# Substitutions in a minibinder against MerD

The target was the MerR-type helix-turn-helix domain of MerD, a transcriptional regulator from Pseudomonas aeruginosa.

Target sequence: AYPVSRLALDAGVSVHIVRDYLLRGLLRPVACTPGGYGLFDDAALQRLCFVRAAFEAGIGLDALARLCRA

Starting binder, 89 residues: MNKEEIIEEYLKRFERDMKELFEGFYDFLLEYNLKLAKRLKEYFPEVQKKQFKKFKKKIKKPKTEEEFEEVFVEGLKAFLRELVEKLEQ

Backbone model:
Amino acid sequence: AYPVSRLALDAGVSVHIVRDYLLRGLLRPVACTPGGYGLFDDAALQRLCFVRAAFEAGIGLDALARLCRA
Amino acid sequence: MNKEEIIEEYLKRFERDMKELFEGFYDFLLEYNLKLAKRLKEYFPEVQKKQFKKFKKKIKKPKTEEEFEEVFVEGLKAFLRELVEKLEQ
Repeated sequence: AYPVSRLALDAGVSVHIVRDYLLRGLLRPVACTPGGYGLFDDAALQRLCFVRAAFEAGIGLDALARLCRA
Repeated sequence: MNKEEIIEEYLKRFERDMKELFEGFYDFLLEYNLKLAKRLKEYFPEVQKKQFKKFKKKIKKPKTEEEFEEVFVEGLKAFLRELVEKLEQ
């Protein structure tokens, strides 16, 4: 498990993008440190890469969030 | 490489990338919505077959590497959009 900065680096995106996806419910940390920082795993990286691909294909983030709730 | 070899390489990439997109979407949905994940799995073979057939025709027309990449990227976008459309019906 690794911090948000490593997740962003490995996915090739800014931390701002990762935080936006977290706020939208499209990503979740696998654990949190005692200091309250989120930790992520390779499954989170794969989900982030998928969300990026869908976004670049023209699928809105709201649409993805709706599919998660339906 | 000659044109036929370039087309064959793109066909392999397209098939591989469609499968990877499907698997990513499936895993994404599994965490949140098992019903939709199951429906996605049911729709994937027909969408894959349809989109591969369309891509195979379109990838024969480009003449430049830029045109090949454009057709490739647009094909993957169309594939993903069709999967989403099927789930929203």

The site offered a hydrophobic surface, including target Phe50, Ile59, Leu67 and Cys68, alongside the charged target residues Arg28, Arg47 and Arg66. The binder engaged it mainly through helices 1 and 3. All structures and binding effects described here were computed, not measured.

## Leucine 29 to valine, leucine 80 to isoleucine

Binder Leu29, in helix 1, grazed target Leu67, while Leu80, in helix 3, rested against target Phe50, Ala54 and Ile59. With both substitutions applied, predicted binding was greatly reduced. No reliable complex emerged. Both replacements branch near the backbone, which may have disturbed helical packing.

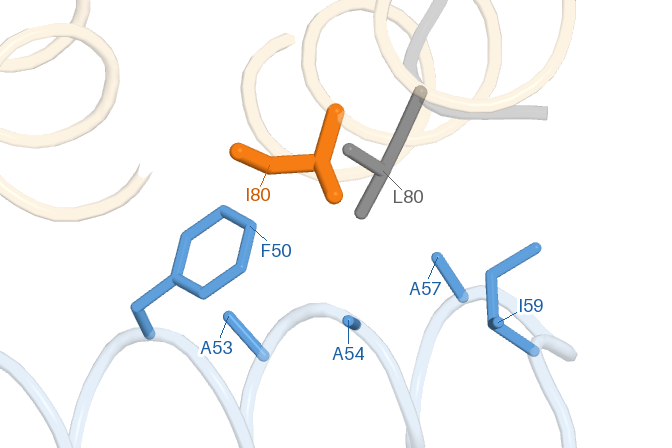
Leucine 80 to isoleucine near target Phe50, Ala54 and Ile59, with the old side chain gray, the new one orange and target residues blue. The close-ups each come from a single predicted structure, whose polar contacts are dashed; the text goes by what most predictions agree on, which may be fewer bonds.

## Glycine 24 to glutamine, phenylalanine 28 to leucine

In binder helix 1, Gly24 scarcely reached target Phe50, whereas Phe28 spanned target Leu26, Arg47, Phe50, Val51, Leu64 and Cys68. Our model estimated that the pair boosted binding, and this mutant became the current lead.

Gln24 lay against target Phe50 and hydrogen-bonded to target Gln46, while Leu28 kept only target Arg47 and Cys68. Glutamine's reach and greater helix propensity may have outweighed the lost aromatic packing.

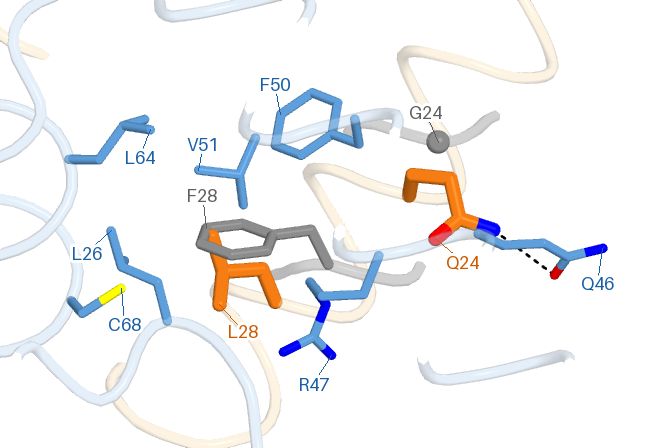
Glycine 24 to glutamine and phenylalanine 28 to leucine, near target Gln46, Arg47, Phe50 and Cys68.

## Glutamine 24 to threonine, tyrosine 32 to glutamate, glutamate 88 to leucine

Binder Gln24 bonded to target Gln46. Tyr32, ending helix 1, touched target Cys68 and bonded to the target Gly25 backbone; Glu88, in helix 3, brushed target Ala63, Arg66 and Leu67. In a word, the prediction was worse, and by a wide margin. The mutant could not be placed reliably, leaving the responsible substitution unknown.

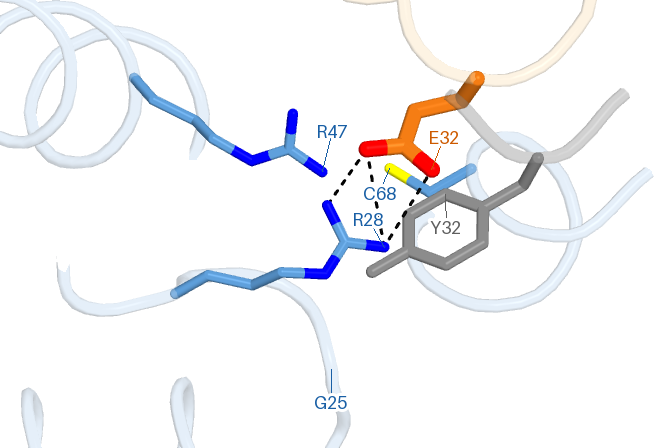
Tyrosine 32 to glutamate, near target Gly25, Arg28 and Cys68.

## Leucine 21 to valine, tyrosine 32 to phenylalanine

Binder Leu21, in helix 1, lightly touched target Phe50, and Tyr32 met target Gly25 and Cys68. The computed verdict was a large loss. Without a credible bound structure, the shorter side chain and the missing hydroxyl were both possible causes.

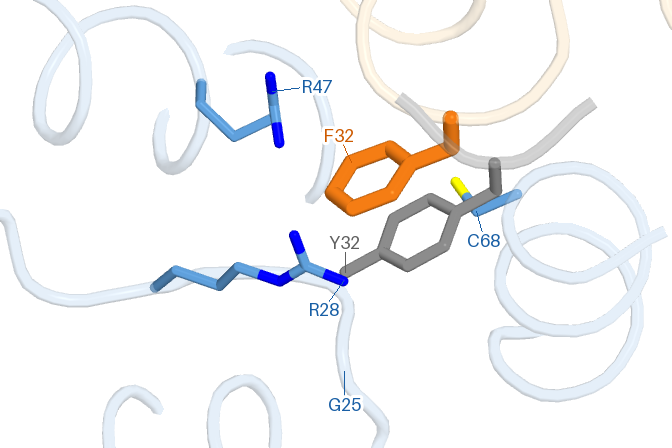
Tyrosine 32 to phenylalanine, near target Gly25, Arg28 and Cys68.

## Tyrosine 32 to phenylalanine, glycine 75 to methionine

Binder Tyr32 bonded to target Gly25, while Gly75, in helix 3, had no lasting target contact. Introduced together, these substitutions gave a predicted affinity that was roughly conserved, and the current lead stood.

Phe32 lost the hydrogen bond but lay against target Arg28 and Cys68; Met75 found no partner. The hydroxyl thus seemed dispensable, casting suspicion on Val21 in the preceding mutant.

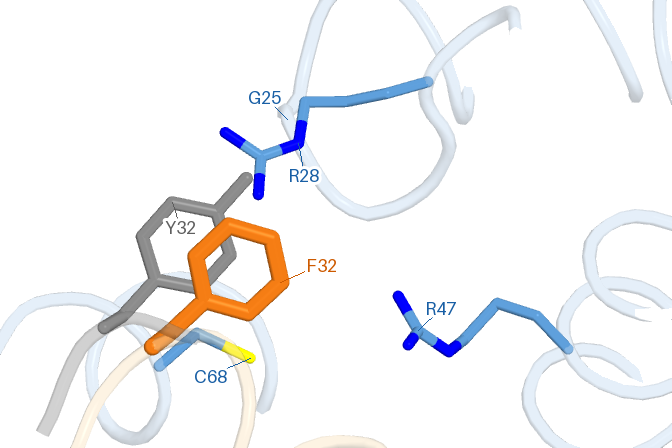
Tyrosine 32 to phenylalanine, beside target Gly25, Arg28, Arg47 and Cys68.

## Lysine 50 to glutamate, valine 73 to arginine

Neither binder Lys50, in helix 2, nor Val73, in helix 3, steadily touched the target. The change was predicted to help binding, and both substitutions entered the current lead. The new residues also made no steady contact, so the interface did not explain the gain.

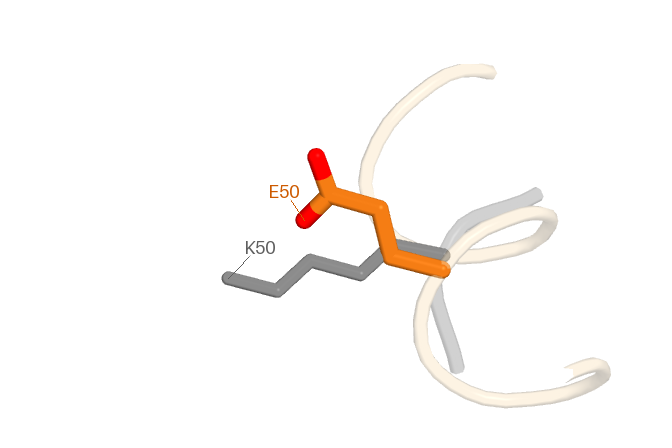
Lysine 50 to glutamate, with no target residue near enough to show.

## Glutamate 31 to aspartate, lysine 77 to tyrosine

Binder Glu31, in helix 1, formed a salt bridge with target Arg47, and Lys77, in helix 3, leaned on target Glu56 and Ala57. With both substitutions applied, modelled binding was about maintained, and neither was kept.

Asp31 preserved the bridge and Tyr77 added a hydrogen bond to target Glu56, but binder Gln24 released target Gln46. These effects may have cancelled.

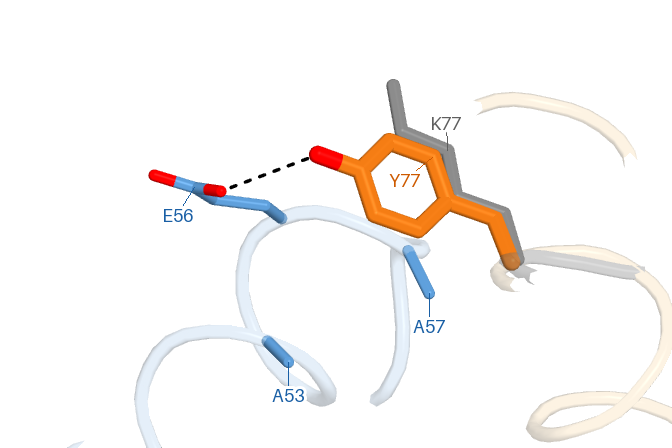
Lysine 77 to tyrosine, near target Ala53, Glu56 and Ala57.

## Glutamine 24 to tyrosine, asparagine 33 to valine

Binder Gln24 engaged target Gln46 and Phe50, and Asn33, in the loop after helix 1, bonded to the target Leu67 backbone. Our model estimated that the pair sharply diminished binding. No dependable arrangement was found. Valine's side chain cannot hydrogen-bond and tyrosine is bulky, so either could have been responsible.

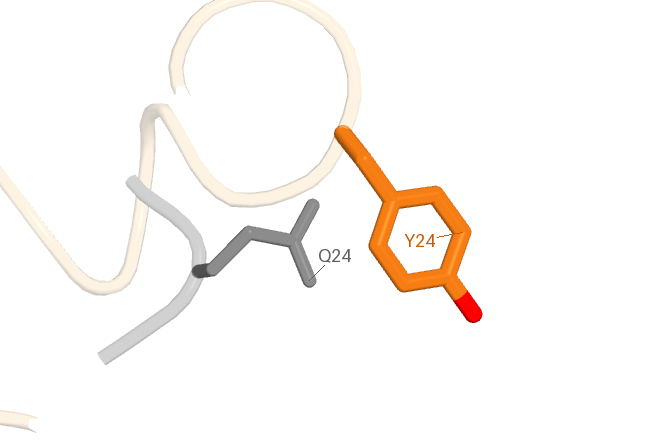
Glutamine 24 to tyrosine, with the old binder overlaid on the new pose and no target residue near enough to show.

## Leucine 36 to glutamine, glutamine 48 to serine, arginine 73 to valine

Binder Leu36, in helix 2, touched target Leu67; binder Gln48 and Arg73 had no steady partners. The computed verdict was neutral, leaving the current lead unchanged.

Gln36 only skimmed target Leu67 and Ala70, and the other two remained out of contact. Tolerance of Val73 hinted that binder Glu50 mattered more to the earlier gain, although no mutant isolated it.

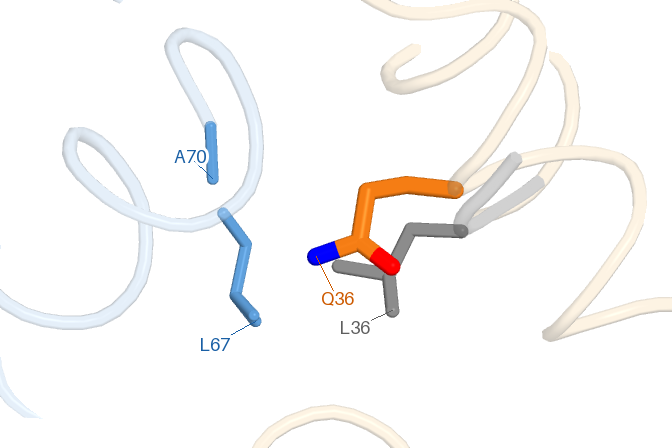
Leucine 36 to glutamine, near target Leu67 and Ala70.

## Leucine 21 to tyrosine, valine 84 to histidine

Binder Leu21 grazed target Phe50 and Ala53, and Val84, in helix 3, met target Ile59. Introduced into the binder, the pair gave a predicted affinity that was compromised, and it was dropped.

Tyr21 packed more fully and His84 still reached target Ile59, while binder Gln24 shifted its hydrogen bond to target Arg47. The larger rings may have displaced neighbouring contacts.

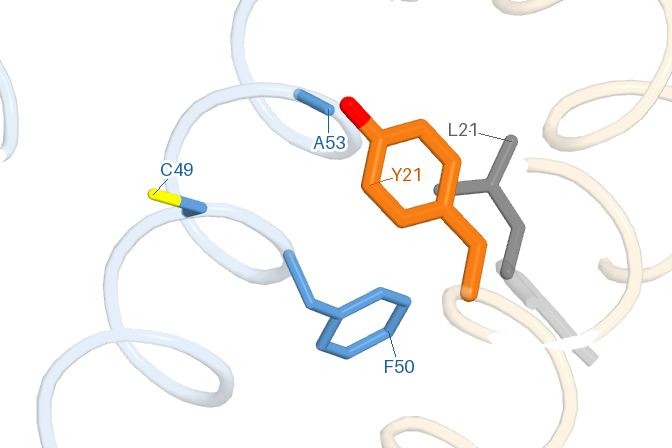
Leucine 21 to tyrosine, near target Cys49, Phe50 and Ala53.

## Phenylalanine 22 to asparagine, leucine 28 to phenylalanine

In binder helix 1, Phe22 had no regular target contact, while Leu28 touched target Leu26, Arg47 and Cys68. The change was predicted to hurt binding and was not retained.

Phe28 regained target Phe50, Val51 and Leu64, but binder Gln24 lost target Gln46. Removing the Phe22 ring may also have weakened the binder's own core.

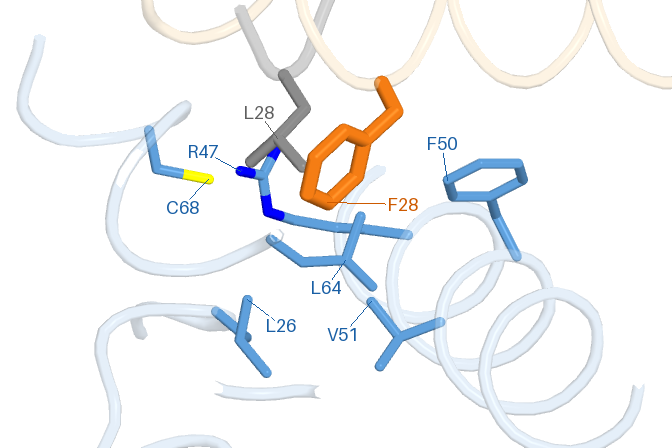
Leucine 28 to phenylalanine, near target Arg47, Phe50, Val51 and Leu64.

## Glutamine 24 to tyrosine, leucine 29 to alanine

Binder Gln24 contacted target Gln46 and Phe50, and Leu29 covered target Leu67 and Cys68. With both replaced, expected binding was severely reduced. No trustworthy complex resulted, as with the earlier mutants that carried Tyr24 or shortened Leu29, so both substitutions remained suspect.

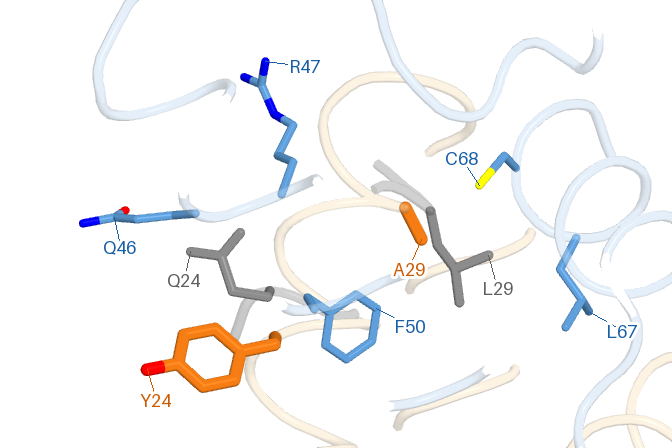
Glutamine 24 to tyrosine and leucine 29 to alanine, near target Gln46, Phe50, Leu67 and Cys68.

## Glutamate 23 to leucine, tyrosine 32 to histidine

Binder Glu23, in helix 1, lacked a steady partner; Tyr32 bonded to target Gly25 and Arg28 and touched target Cys68. Our model estimated that the pair boosted binding, making this mutant the current lead.

His32 retained target Gly25 and Cys68, while Leu23 stayed out of contact. Binder Asp27 gained a salt bridge to target Arg47, and Asn33 a bond to the target Arg69 backbone. The smaller ring perhaps allowed this adjustment, though leucine could also have stabilized the helix.

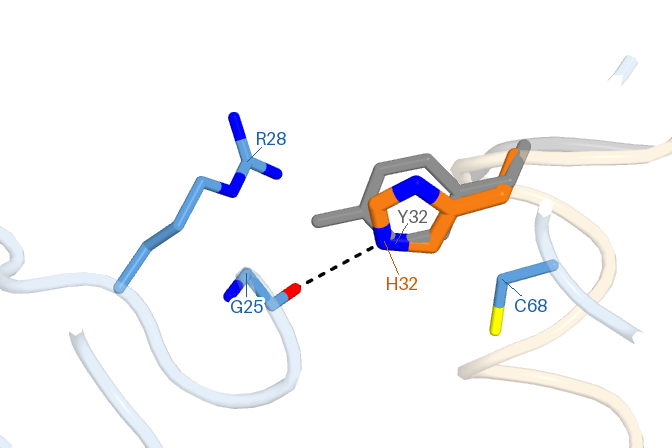
Tyrosine 32 to histidine, near target Gly25, Arg28 and Cys68.

## Leucine 21 to histidine, leucine 36 to glutamine

Binder Leu21 brushed target Phe50 and Ala53, and Leu36 rested on target Leu67. In a word, the prediction was neutral, and the current lead stayed.

His21 settled against target Phe50, whereas Gln36 made only glancing contacts and binder Asp27 lost its salt bridge. Added packing may have offset those losses.

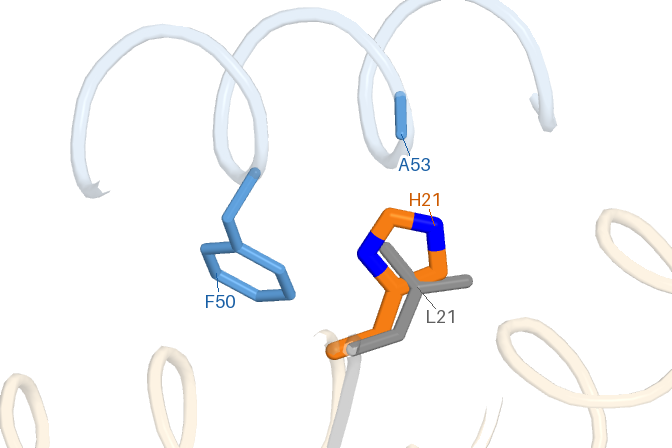
Leucine 21 to histidine, near target Phe50 and Ala53.

## Leucine 28 to glutamine, lysine 77 to asparagine

Binder Leu28 lay among target Leu26, Arg47 and Cys68, and Lys77 against target Glu56 and Ala57. The computed verdict was a heavy loss. No convincing complex formed. An amide at position 28 plausibly suited the largely hydrophobic patch poorly, although shortening Lys77 may have contributed.

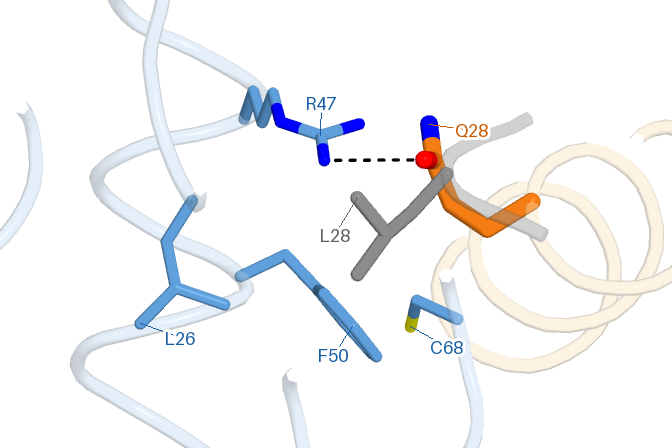
Leucine 28 to glutamine, near target Leu26, Arg47, Phe50 and Cys68.

## Leucine 21 to histidine, leucine 34 to proline, leucine 36 to glutamine

Binder Leu21 grazed target Phe50 and Leu36 touched target Leu67, while binder Leu34 had no stable contact. Together, the substitutions gave a predicted affinity that was about conserved, and none was adopted.

His21 again met target Phe50, and Gln36 bonded to the target Leu67 backbone, but salt bridges to target Arg28 and Arg47 were lost. Proline was probably tolerated because it began helix 2, where its ring disrupts little.

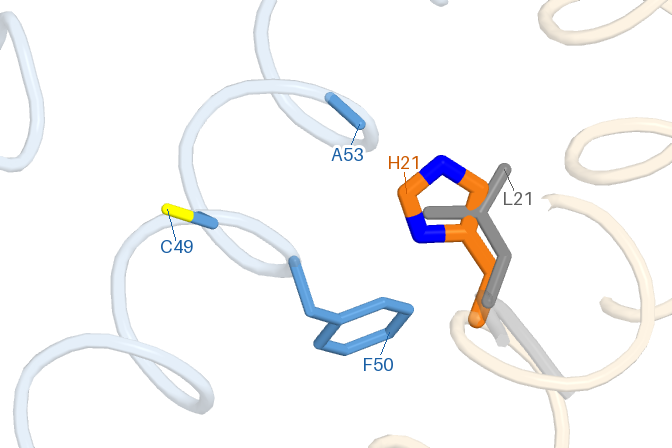
Leucine 21 to histidine, near target Cys49, Phe50 and Ala53.

## Leucine 11 to lysine, leucine 28 to phenylalanine, leucine 36 to glutamine

Binder Leu11, in helix 1, made no steady contact; Leu28 touched target Leu26, Arg47 and Cys68, and Leu36 target Leu67. The change was predicted to help binding, and the mutant became the current lead.

Phe28 spread across target Leu26, Phe50, Val51 and Cys68, Gln36 kept target Leu67, and Lys11 remained out of contact. Broader aromatic packing was a plausible cause, but Phe28 had also appeared in a poorer mutant, so its value could not be separated from its companions.

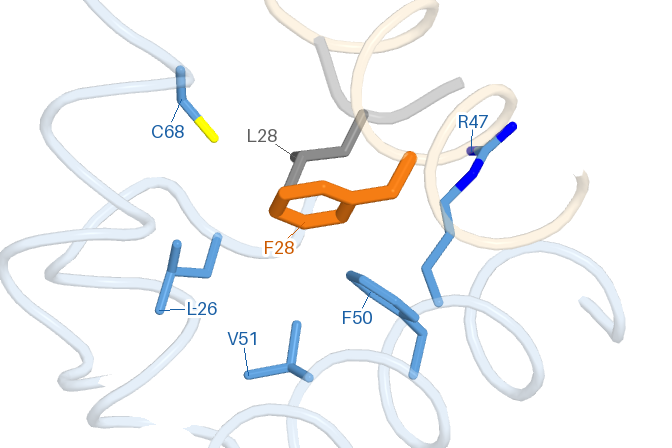
Leucine 28 to phenylalanine, near target Leu26, Phe50, Val51 and Cys68.

## The resulting binder and the target's preferences

This last mutant was the best overall, with a confidently modelled interface and far better predicted binding than the start. It carried Lys11, Leu23, Gln24, His32, Gln36, Glu50 and Arg73, with the original Phe28 restored.

Final binder: MNKEEIIEEYKKRFERDMKELFLQFYDFLLEHNLKQAKRLKEYFPEVQKEQFKKFKKKIKKPKTEEEFEEVFREGLKAFLRELVEKLEQ

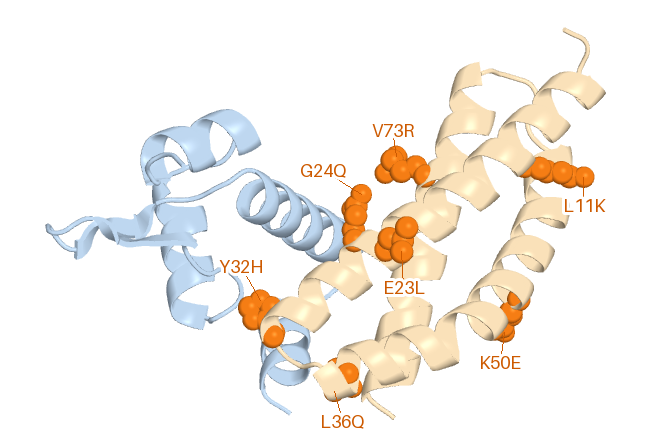
The final complex, with the target pale blue, the binder pale orange and side chains differing from the start as orange spheres.

The predictions favored a hydrophobic centre. Binder Leu21, Phe25, Phe28 and Leu80 surrounded target Phe50, while binder Val84 and Leu87 covered target Leu67. Position 28 accepted leucine or phenylalanine, and position 32 accepted several rings against target Cys68, with histidine in the best design.

Around that centre, they favored polar partners: acidic binder residues at 27, 31 and 88 for target Arg47, Arg28 and Arg66, and binder Asn33 for the target backbone. Position 36 tolerated leucine or glutamine.

They disfavored mutants that shortened binder Leu21 or Leu29, placed tyrosine at 24, glutamine at 28 or glutamate at 32, replaced Phe22 or Asn33, or enlarged positions 21 and 84 together. Because each substitution had companions, these remain cautions about combinations rather than rules for single residues.